Minibinder replacements against a DUF385 domain-containing protein

The target is a DUF385 domain-containing protein: MALLVVVGGGLASLRLLGYEPSDQRPGLWLTGDRVTEPVTDWAFTEDHLEIFVQTRTPYLIPHSVTTYCAFYEGDLYLFSAYYQGGVFPEERGWNRNVMRDPRVRLKIGDRLFDQTVSHVTDPETRDVVHANAVAKYSQWTSPGLENVHILLVGG

The starting minibinder is: SFLSSMSEEIFEDMIYYLLYFFLIALGFDFDDDRDRRDRRDRADFDNVDIDMPGVKRFIDRLLQ

Predicted starting complex, target first:
């Protein structure tokens, strides 16, 4: 009983206070100002370089990561770069999570956006979105389009 | 139905996941995380990922 109360209290505190990704380590719950209105234009994201993505695990404790994002024609895209190669979604825990359950919470600045994501497979879309990301992140060395996996924020 | 479908394996994975964060808070530095930090040039998009099988192996060795 006492152990469960301590663990439950600790988890509740982490949910209330948040635990963001940092120092190239993942996080848990993201906190911030929740935006409940639909987003019709993600252009404002051009001012944000690193964002956080909270994904769902098979249990109640979330998994959040830092990622880059790019805007193209009203839409927001997220990236996962497989510098070691491999097969999507296997090389990233957060990729496996979103392919199982596409519901995510994005933290952009101090705001939270509850969205879904989908894997972008259209070659023309991948080309143009990848080019936008390369332009946005001038110090970024892409592992090549075949090793960059792209998720559309939609919903 | 979600809670009723949680298998013993999923519950065990949750416990290891929580132990990972607890050990990080205590100052432990996992070899896989350190290798990513040291190898990570400024151009790598994904700053973070967890290899849960590797984390389980490390924790099992530590708790022996």
């Amino acid at each position: 009983m006492a152990l469960l109360v301590v663990v439950g209290g600790g988890l509740a505190s982490l949910r209330l206070l948040g635990y963001e990704p940092s120092d190239q380590r993942p996080g848990l719950w993201l906190t911030g100002d929740r935006v409940t209105e639909p987003v019709t234009d993600w252009a404002f994201t051009e001012d944000h370089l690193e964002i956080f993505v909270q994904t769902r695990t098979p249990y109640l404790i979330p998994h959040s990561v830092t990622t880059y994002c790019a805007f193209y024609e009203g839409d927001l895209y997220l990236f996962s770069a497989y510098y070691q190669g491999g097969v999507f979604p296997e090389e990233r825990g957060w990729n496996r999570n979103v392919m199982r359950d596409p519901r995510v919470r994005l933290k952009i600045g101090d705001r939270l956006f509850d969205q879904t994501v989908s894997h972008v497979t259209d070659p023309e879309t991948r080309d143009v979105v990848h080019a936008n990301a390369v332009a946005k992140y001038s110090q970024w060395t892409s592992p090549g389009l075949e090793n960059v996996h792209i998720l559309l924020v939609g919903g | 139905s979600f809670l009723s479908s949680m298998s013993e394996e999923i519950f065990e994975d949750m416990i290891y996941y929580l132990l990972y964060f607890f050990l990080i808070a205590l100052g432990f530095d996992f070899d896989d995380d350190r290798d990513r930090r040291d190898r990570r040039d400024r151009a790598d998009f994904d700053n973070v990922d967890i290899d849960m099988p590797g984390v389980k192996r490390f924790i099992d060795r530590l708790l022996q």

All structures and binding effects described here are computed predictions, not laboratory measurements.

If Asn47Asp is made in the binder, binding to the target is likely to be poorer. The loop asparagine lies against target Gln24, but the aspartate candidate cannot be placed reliably, so its contacts offer no explanation. The starting sequence remains the working design.

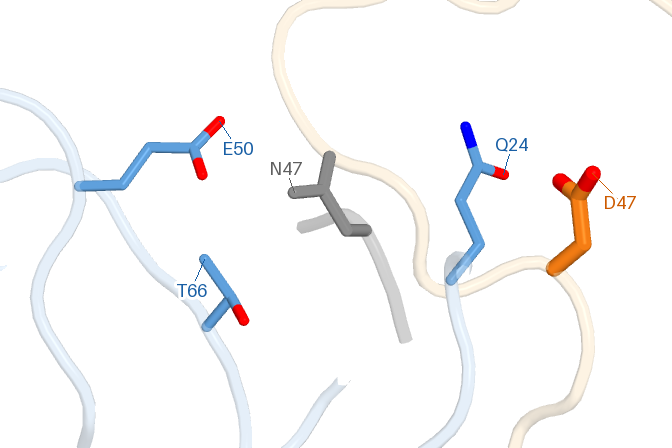
Asn47Asp overlaid on the earlier pose near target Gln24 and Thr66, with the old side chain gray, the new one orange and target residues blue. The close-ups each come from a single predicted structure, whose polar contacts are dashed; the text follows the consensus of the predictions, so the two can differ.

Predicted affinity following Tyr17His, Phe21His and Asn47Asp turns out higher, and this becomes the working design. In the binder's first helix, His17 hydrogen-bonds to target Tyr59 in place of Pro62 and His63, while His21 adds a hydrogen bond to target Tyr19 that phenylalanine cannot make. Binder Asp47 now forms a salt bridge with target Arg92 and hydrogen bonds to Ser80, Trp94 and the Ala81 backbone. Since Asn47Asp alone fares worse, the histidines may favor a pose that lets the carboxylate reach these partners.

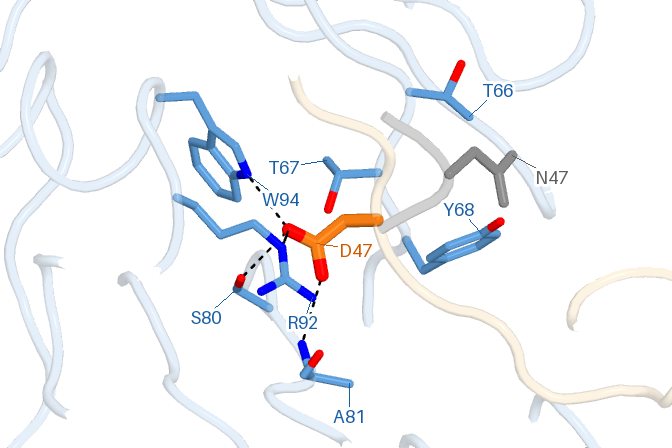
Asn47Asp among target Ser80, Ala81, Arg92 and Trp94.

With Leu18Tyr and Arg36Leu, this binder is predicted to grip the target worse. The tyrosine meets target Ile61 just as leucine does, and position 36, in the second helix, gives up a faint contact with target Gln24. Binder Asp47 also nestles less closely against target Arg92, but neither replacement can be singled out.

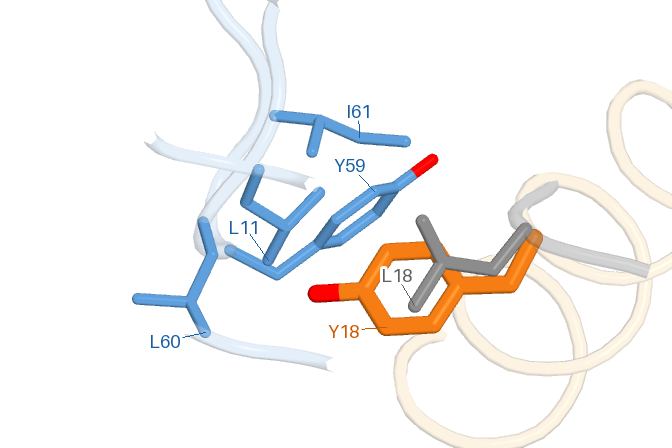
Leu18Tyr beside target Leu11, Tyr59 and Ile61.

Within the binder, Arg40Ala, Asp46Ile and Ile50Val together scarcely alter the computed affinity. Position 46 trades a salt bridge with target Arg92 for contact with Thr67 and Tyr68, while the shorter side chains at 40 and 50 withdraw from target Gln24 and His63. Gains and losses may cancel.

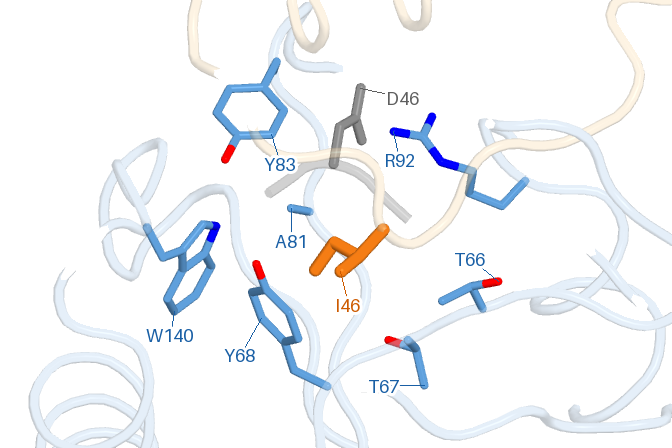
Asp46Ile near target Thr67, Tyr68, Tyr83 and Arg92.

With Arg39Gln and Phe45Val, the binder's modelled hold on the target is essentially unchanged. Position 39 only grazes the target either way. Binder Phe45 rests against target Tyr68 and Trp140, whereas valine lies by Gln24; binder Ala43 reaches that tyrosine instead, perhaps compensating.

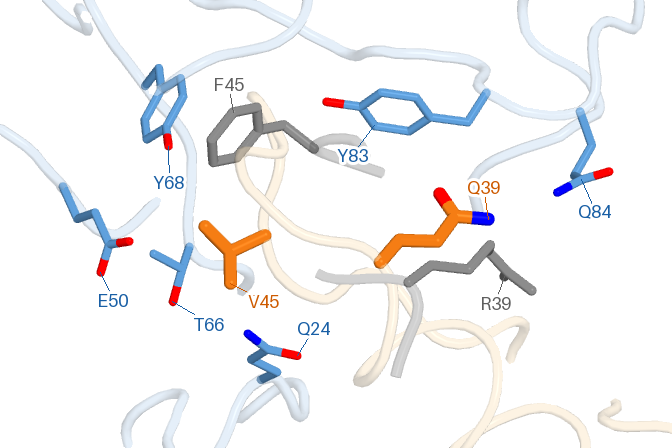
Phe45Val and Arg39Gln near target Gln24, Tyr68 and Tyr83, with the old binder overlaid on the new pose.

Carrying Leu18Val, Asp47Trp and Asp49Leu, the binder is expected to bind like the working design. The valine only skims target Ile61, the tryptophan lies against Pro26, and the aspartates' hydrogen bonds to target His63, Ser80 and Trp94 disappear. The binder shifts and its Asp31 pairs with target Arg25, which may offset some of that loss.

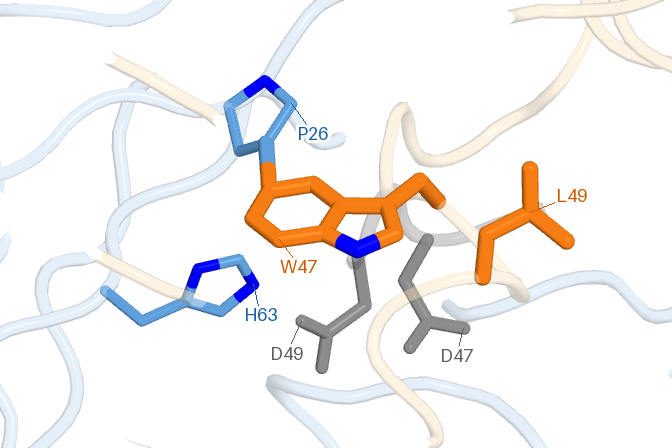
Asp47Trp and Asp49Leu with target Pro26 and His63, the old binder superposed on the new pose.

If Phe45Val is made alone, binding is likely to be comparable. The ring's contacts with target Tyr68 and Trp140 largely go, but in a shifted pose binder Ala43 meets target Trp140 and binder Asp44 hydrogen-bonds to target Tyr83. The loop seems able to rearrange around the smaller residue.

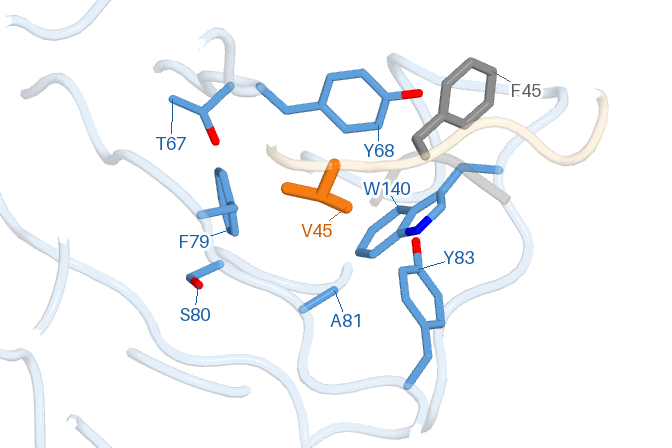
Phe45Val beside target Tyr68, Tyr83 and Trp140.

Computed affinity following Arg37Leu turns out about the same. Neither side chain at this second-helix position makes lasting contact with the target, which probably explains the indifference.

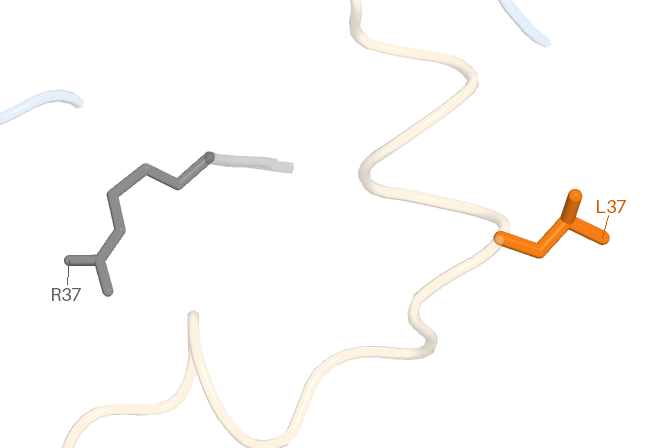
Arg37Leu with the old binder overlaid on the new pose and no target residue near enough to draw.

With Leu18Lys and Asp46Trp, this binder is predicted to grip the target far worse. No dependable pose emerges. A charge replacing the leucine against target Ile61 could be costly, as could a bulky ring replacing the aspartate paired with target Arg92, but the two cannot be separated.

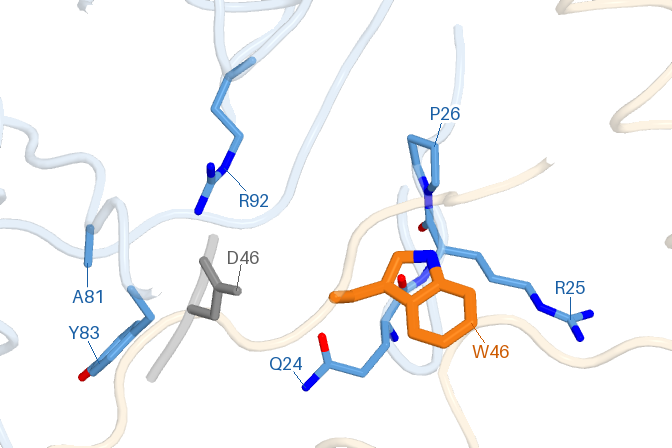
Asp46Trp overlaid on the earlier pose near target Gln24, Tyr83 and Arg92.

Within the binder, His21Met, Phe28Glu and Asp46Ser decrease the predicted affinity. Methionine still covers target Tyr19, Gly27 and Leu28 but lacks the histidine's hydrogen bond, and serine gives up the salt bridge to target Arg92 for only glancing contacts. Position 28 stays at the fringe of target Arg25, so those polar losses are plausible causes.

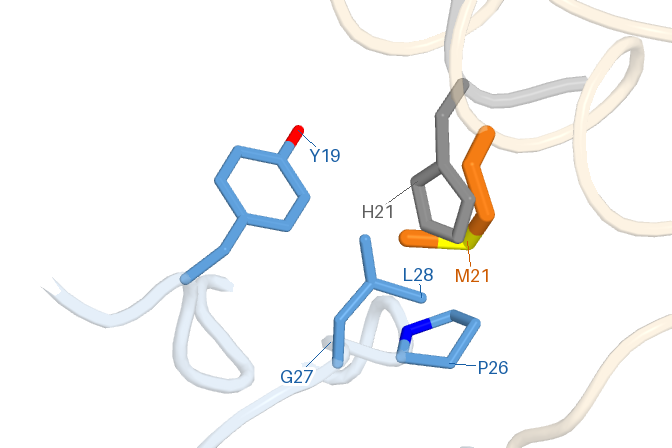
His21Met against target Tyr19, Pro26, Gly27 and Leu28.

With Ile10Leu, Ala43Val and Asp49Leu, the expected hold on the target stays about level. Position 10 keeps target Pro58 but loses Tyr59, and position 49 sheds its hydrogen bonds. As the pose shifts, binder Val43 settles into a hydrophobic patch of target Tyr68, Phe79, Ala81 and Trp140, possibly making up the difference.

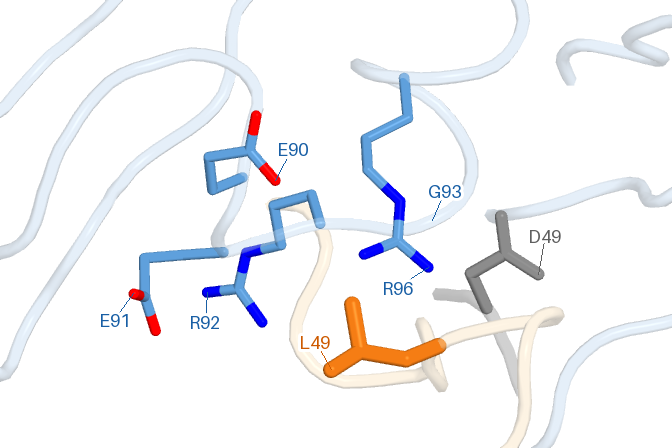
Asp49Leu near target Glu91, Arg92 and Gly93, with the old binder overlaid on the new pose.

Carrying Asp13Tyr, Asp29Leu and Arg37Pro, the binder is predicted to bind worse than the working design. Position 13 still only brushes target Tyr59, while the leucine removes a salt bridge to target Arg25. The proline makes no steady contact but may distort the second helix. The pose moves and contacts elsewhere fall away, so several causes are possible.

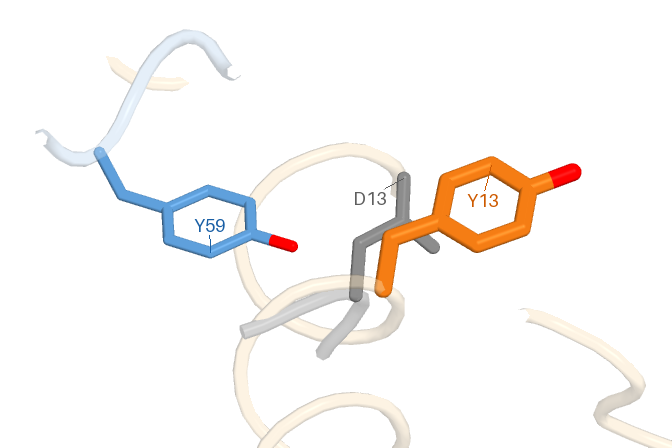
Asp13Tyr beside target Tyr59.

If Tyr20Phe and Ala43Leu are made, binding is likely to be comparable. The ring at 20 stays on target Pro26, suggesting that its hydroxyl is dispensable. The pose shifts and the leucine leans on target Gln139, to no evident benefit.

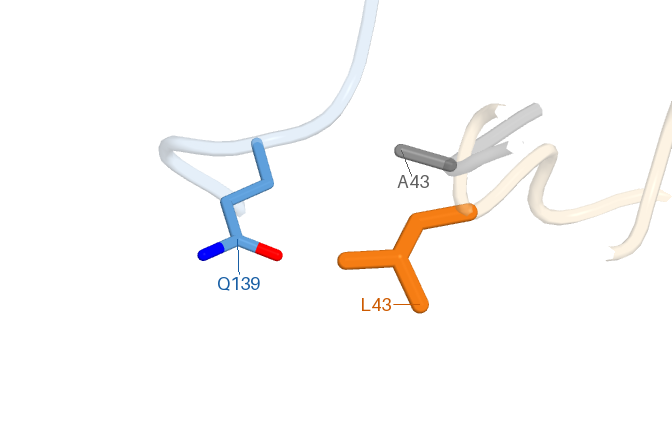
Ala43Leu beside target Gln139.

Modelled affinity following Asp33Glu and Phe45Val turns out much the same. Position 33 loses only a marginal contact with target Arg25. Position 45 again leaves target Tyr68 and Trp140, and the repositioned loop makes backbone hydrogen bonds along the target strand from Thr66 to Tyr68, which may compensate.

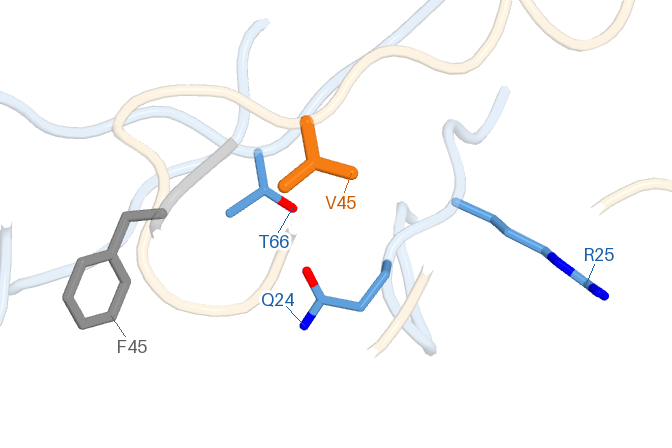
Phe45Val near target Gln24, Arg25 and Thr66, with the old binder superposed on the new pose.

With Tyr20Trp, this binder is expected to grip the target about the same. Either ring sits on target Pro26, and the larger one finds no further partner.

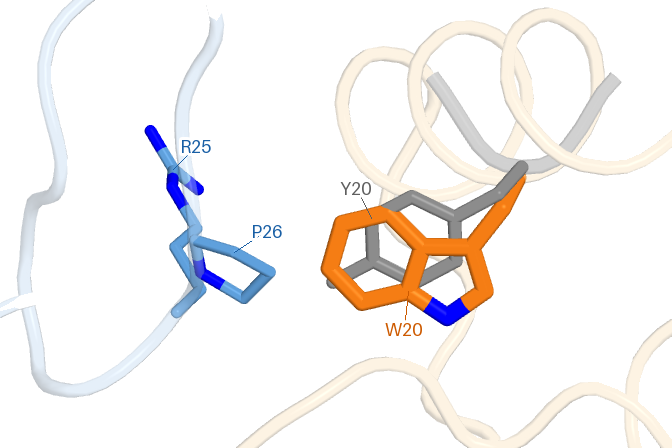
Tyr20Trp beside target Arg25 and Pro26.

Within the binder, Phe45Val and Asp46Ile together increase the predicted affinity, and both enter the working design. The pose shifts, valine moves to target Tyr83, and isoleucine exchanges the aspartate's salt bridge for the patch of target Tyr68, Phe79, Ala81 and Trp140. Binder Asp47 gains a backbone hydrogen bond to target Thr66, and binder Asp31 pairs with target Arg25. Phe45Val alone is neutral, as is Asp46Ile in the candidate that keeps Phe45, so I infer that removing the ring lets isoleucine bury itself among these aromatic side chains.

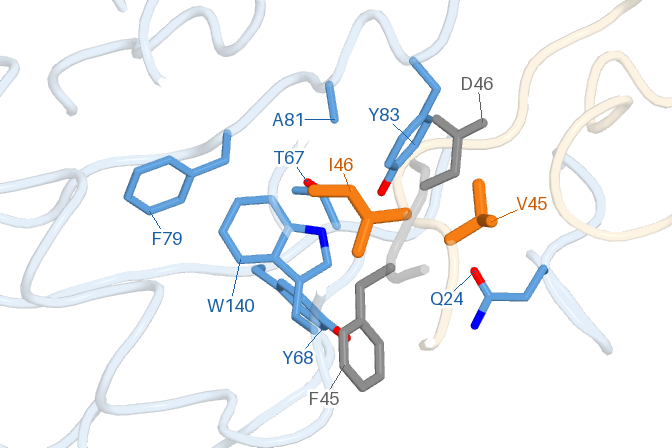
Asp46Ile and Phe45Val among target Tyr68, Phe79, Ala81, Tyr83 and Trp140.

With Asp32Ser, the binder's computed hold on the target tightens, and the replacement is kept. This loop position goes from grazing target Glu91 to grazing Arg92, and binder Tyr20 regains contact with target Pro26. Removing a negative charge near a glutamate may relieve repulsion, though such slight contacts do not settle the matter.

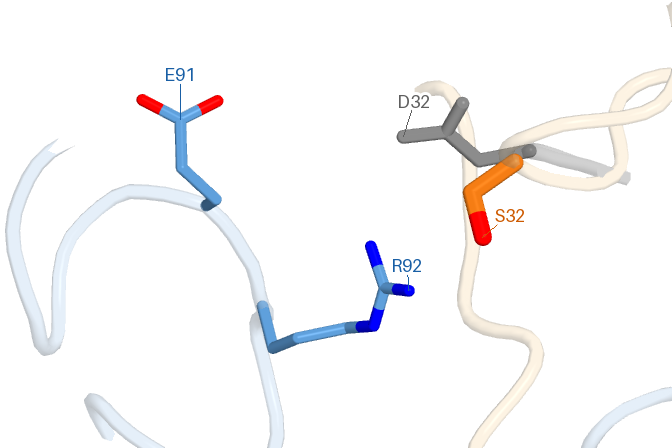
Asp32Ser near target Glu91 and Arg92.

The best design overall carries Tyr17His, Phe21His, Asp32Ser, Phe45Val, Asp46Ile and Asn47Asp, and is predicted to bind far better than the start, through a confidently modelled interface: SFLSSMSEEIFEDMIYHLLYHFLIALGFDFDSDRDRRDRRDRADVIDVDIDMPGVKRFIDRLLQ

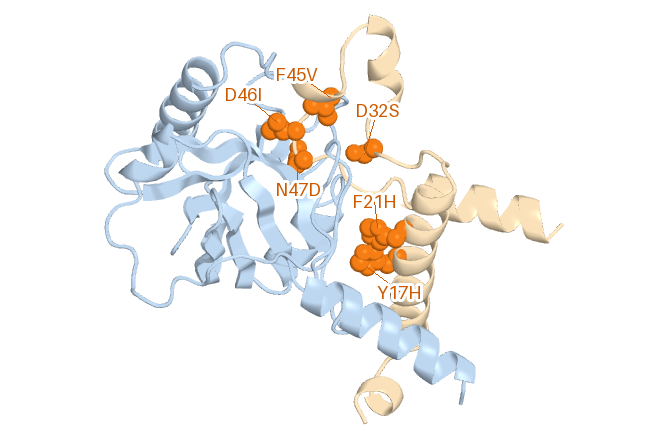
The whole final complex, with the target pale blue, the binder pale orange and side chains that differ from the start as orange spheres.

Along the binder's first helix, the predictions favor nonpolar side chains at 10, 14 and 18 against target Pro58, Tyr59 and Ile61. They favor histidines at 17 and 21, hydrogen-bonding to target Tyr59 and Tyr19, and accept any of the aromatic rings tried at 20.

In the binder's loops, they favor isoleucine at 46 in the target's aromatic patch, with the smaller valine beside it at 45. Aspartates at 47 and 49 suit the polar site around target His63, Ser80, Arg92 and Trp94, although a shifted pose can manage without them. Aspartates at 29 and 31 complement target Arg25, while 32 does better as neutral serine.

The predictions argue against Asn47Asp without the histidines, and most strongly against lysine at 18 combined with tryptophan at 46. Tyrosine at 18, loss of the hydrogen bond at 21 or the salt bridge at 29, and proline in the second helix also deserve caution, though each appears only alongside other replacements.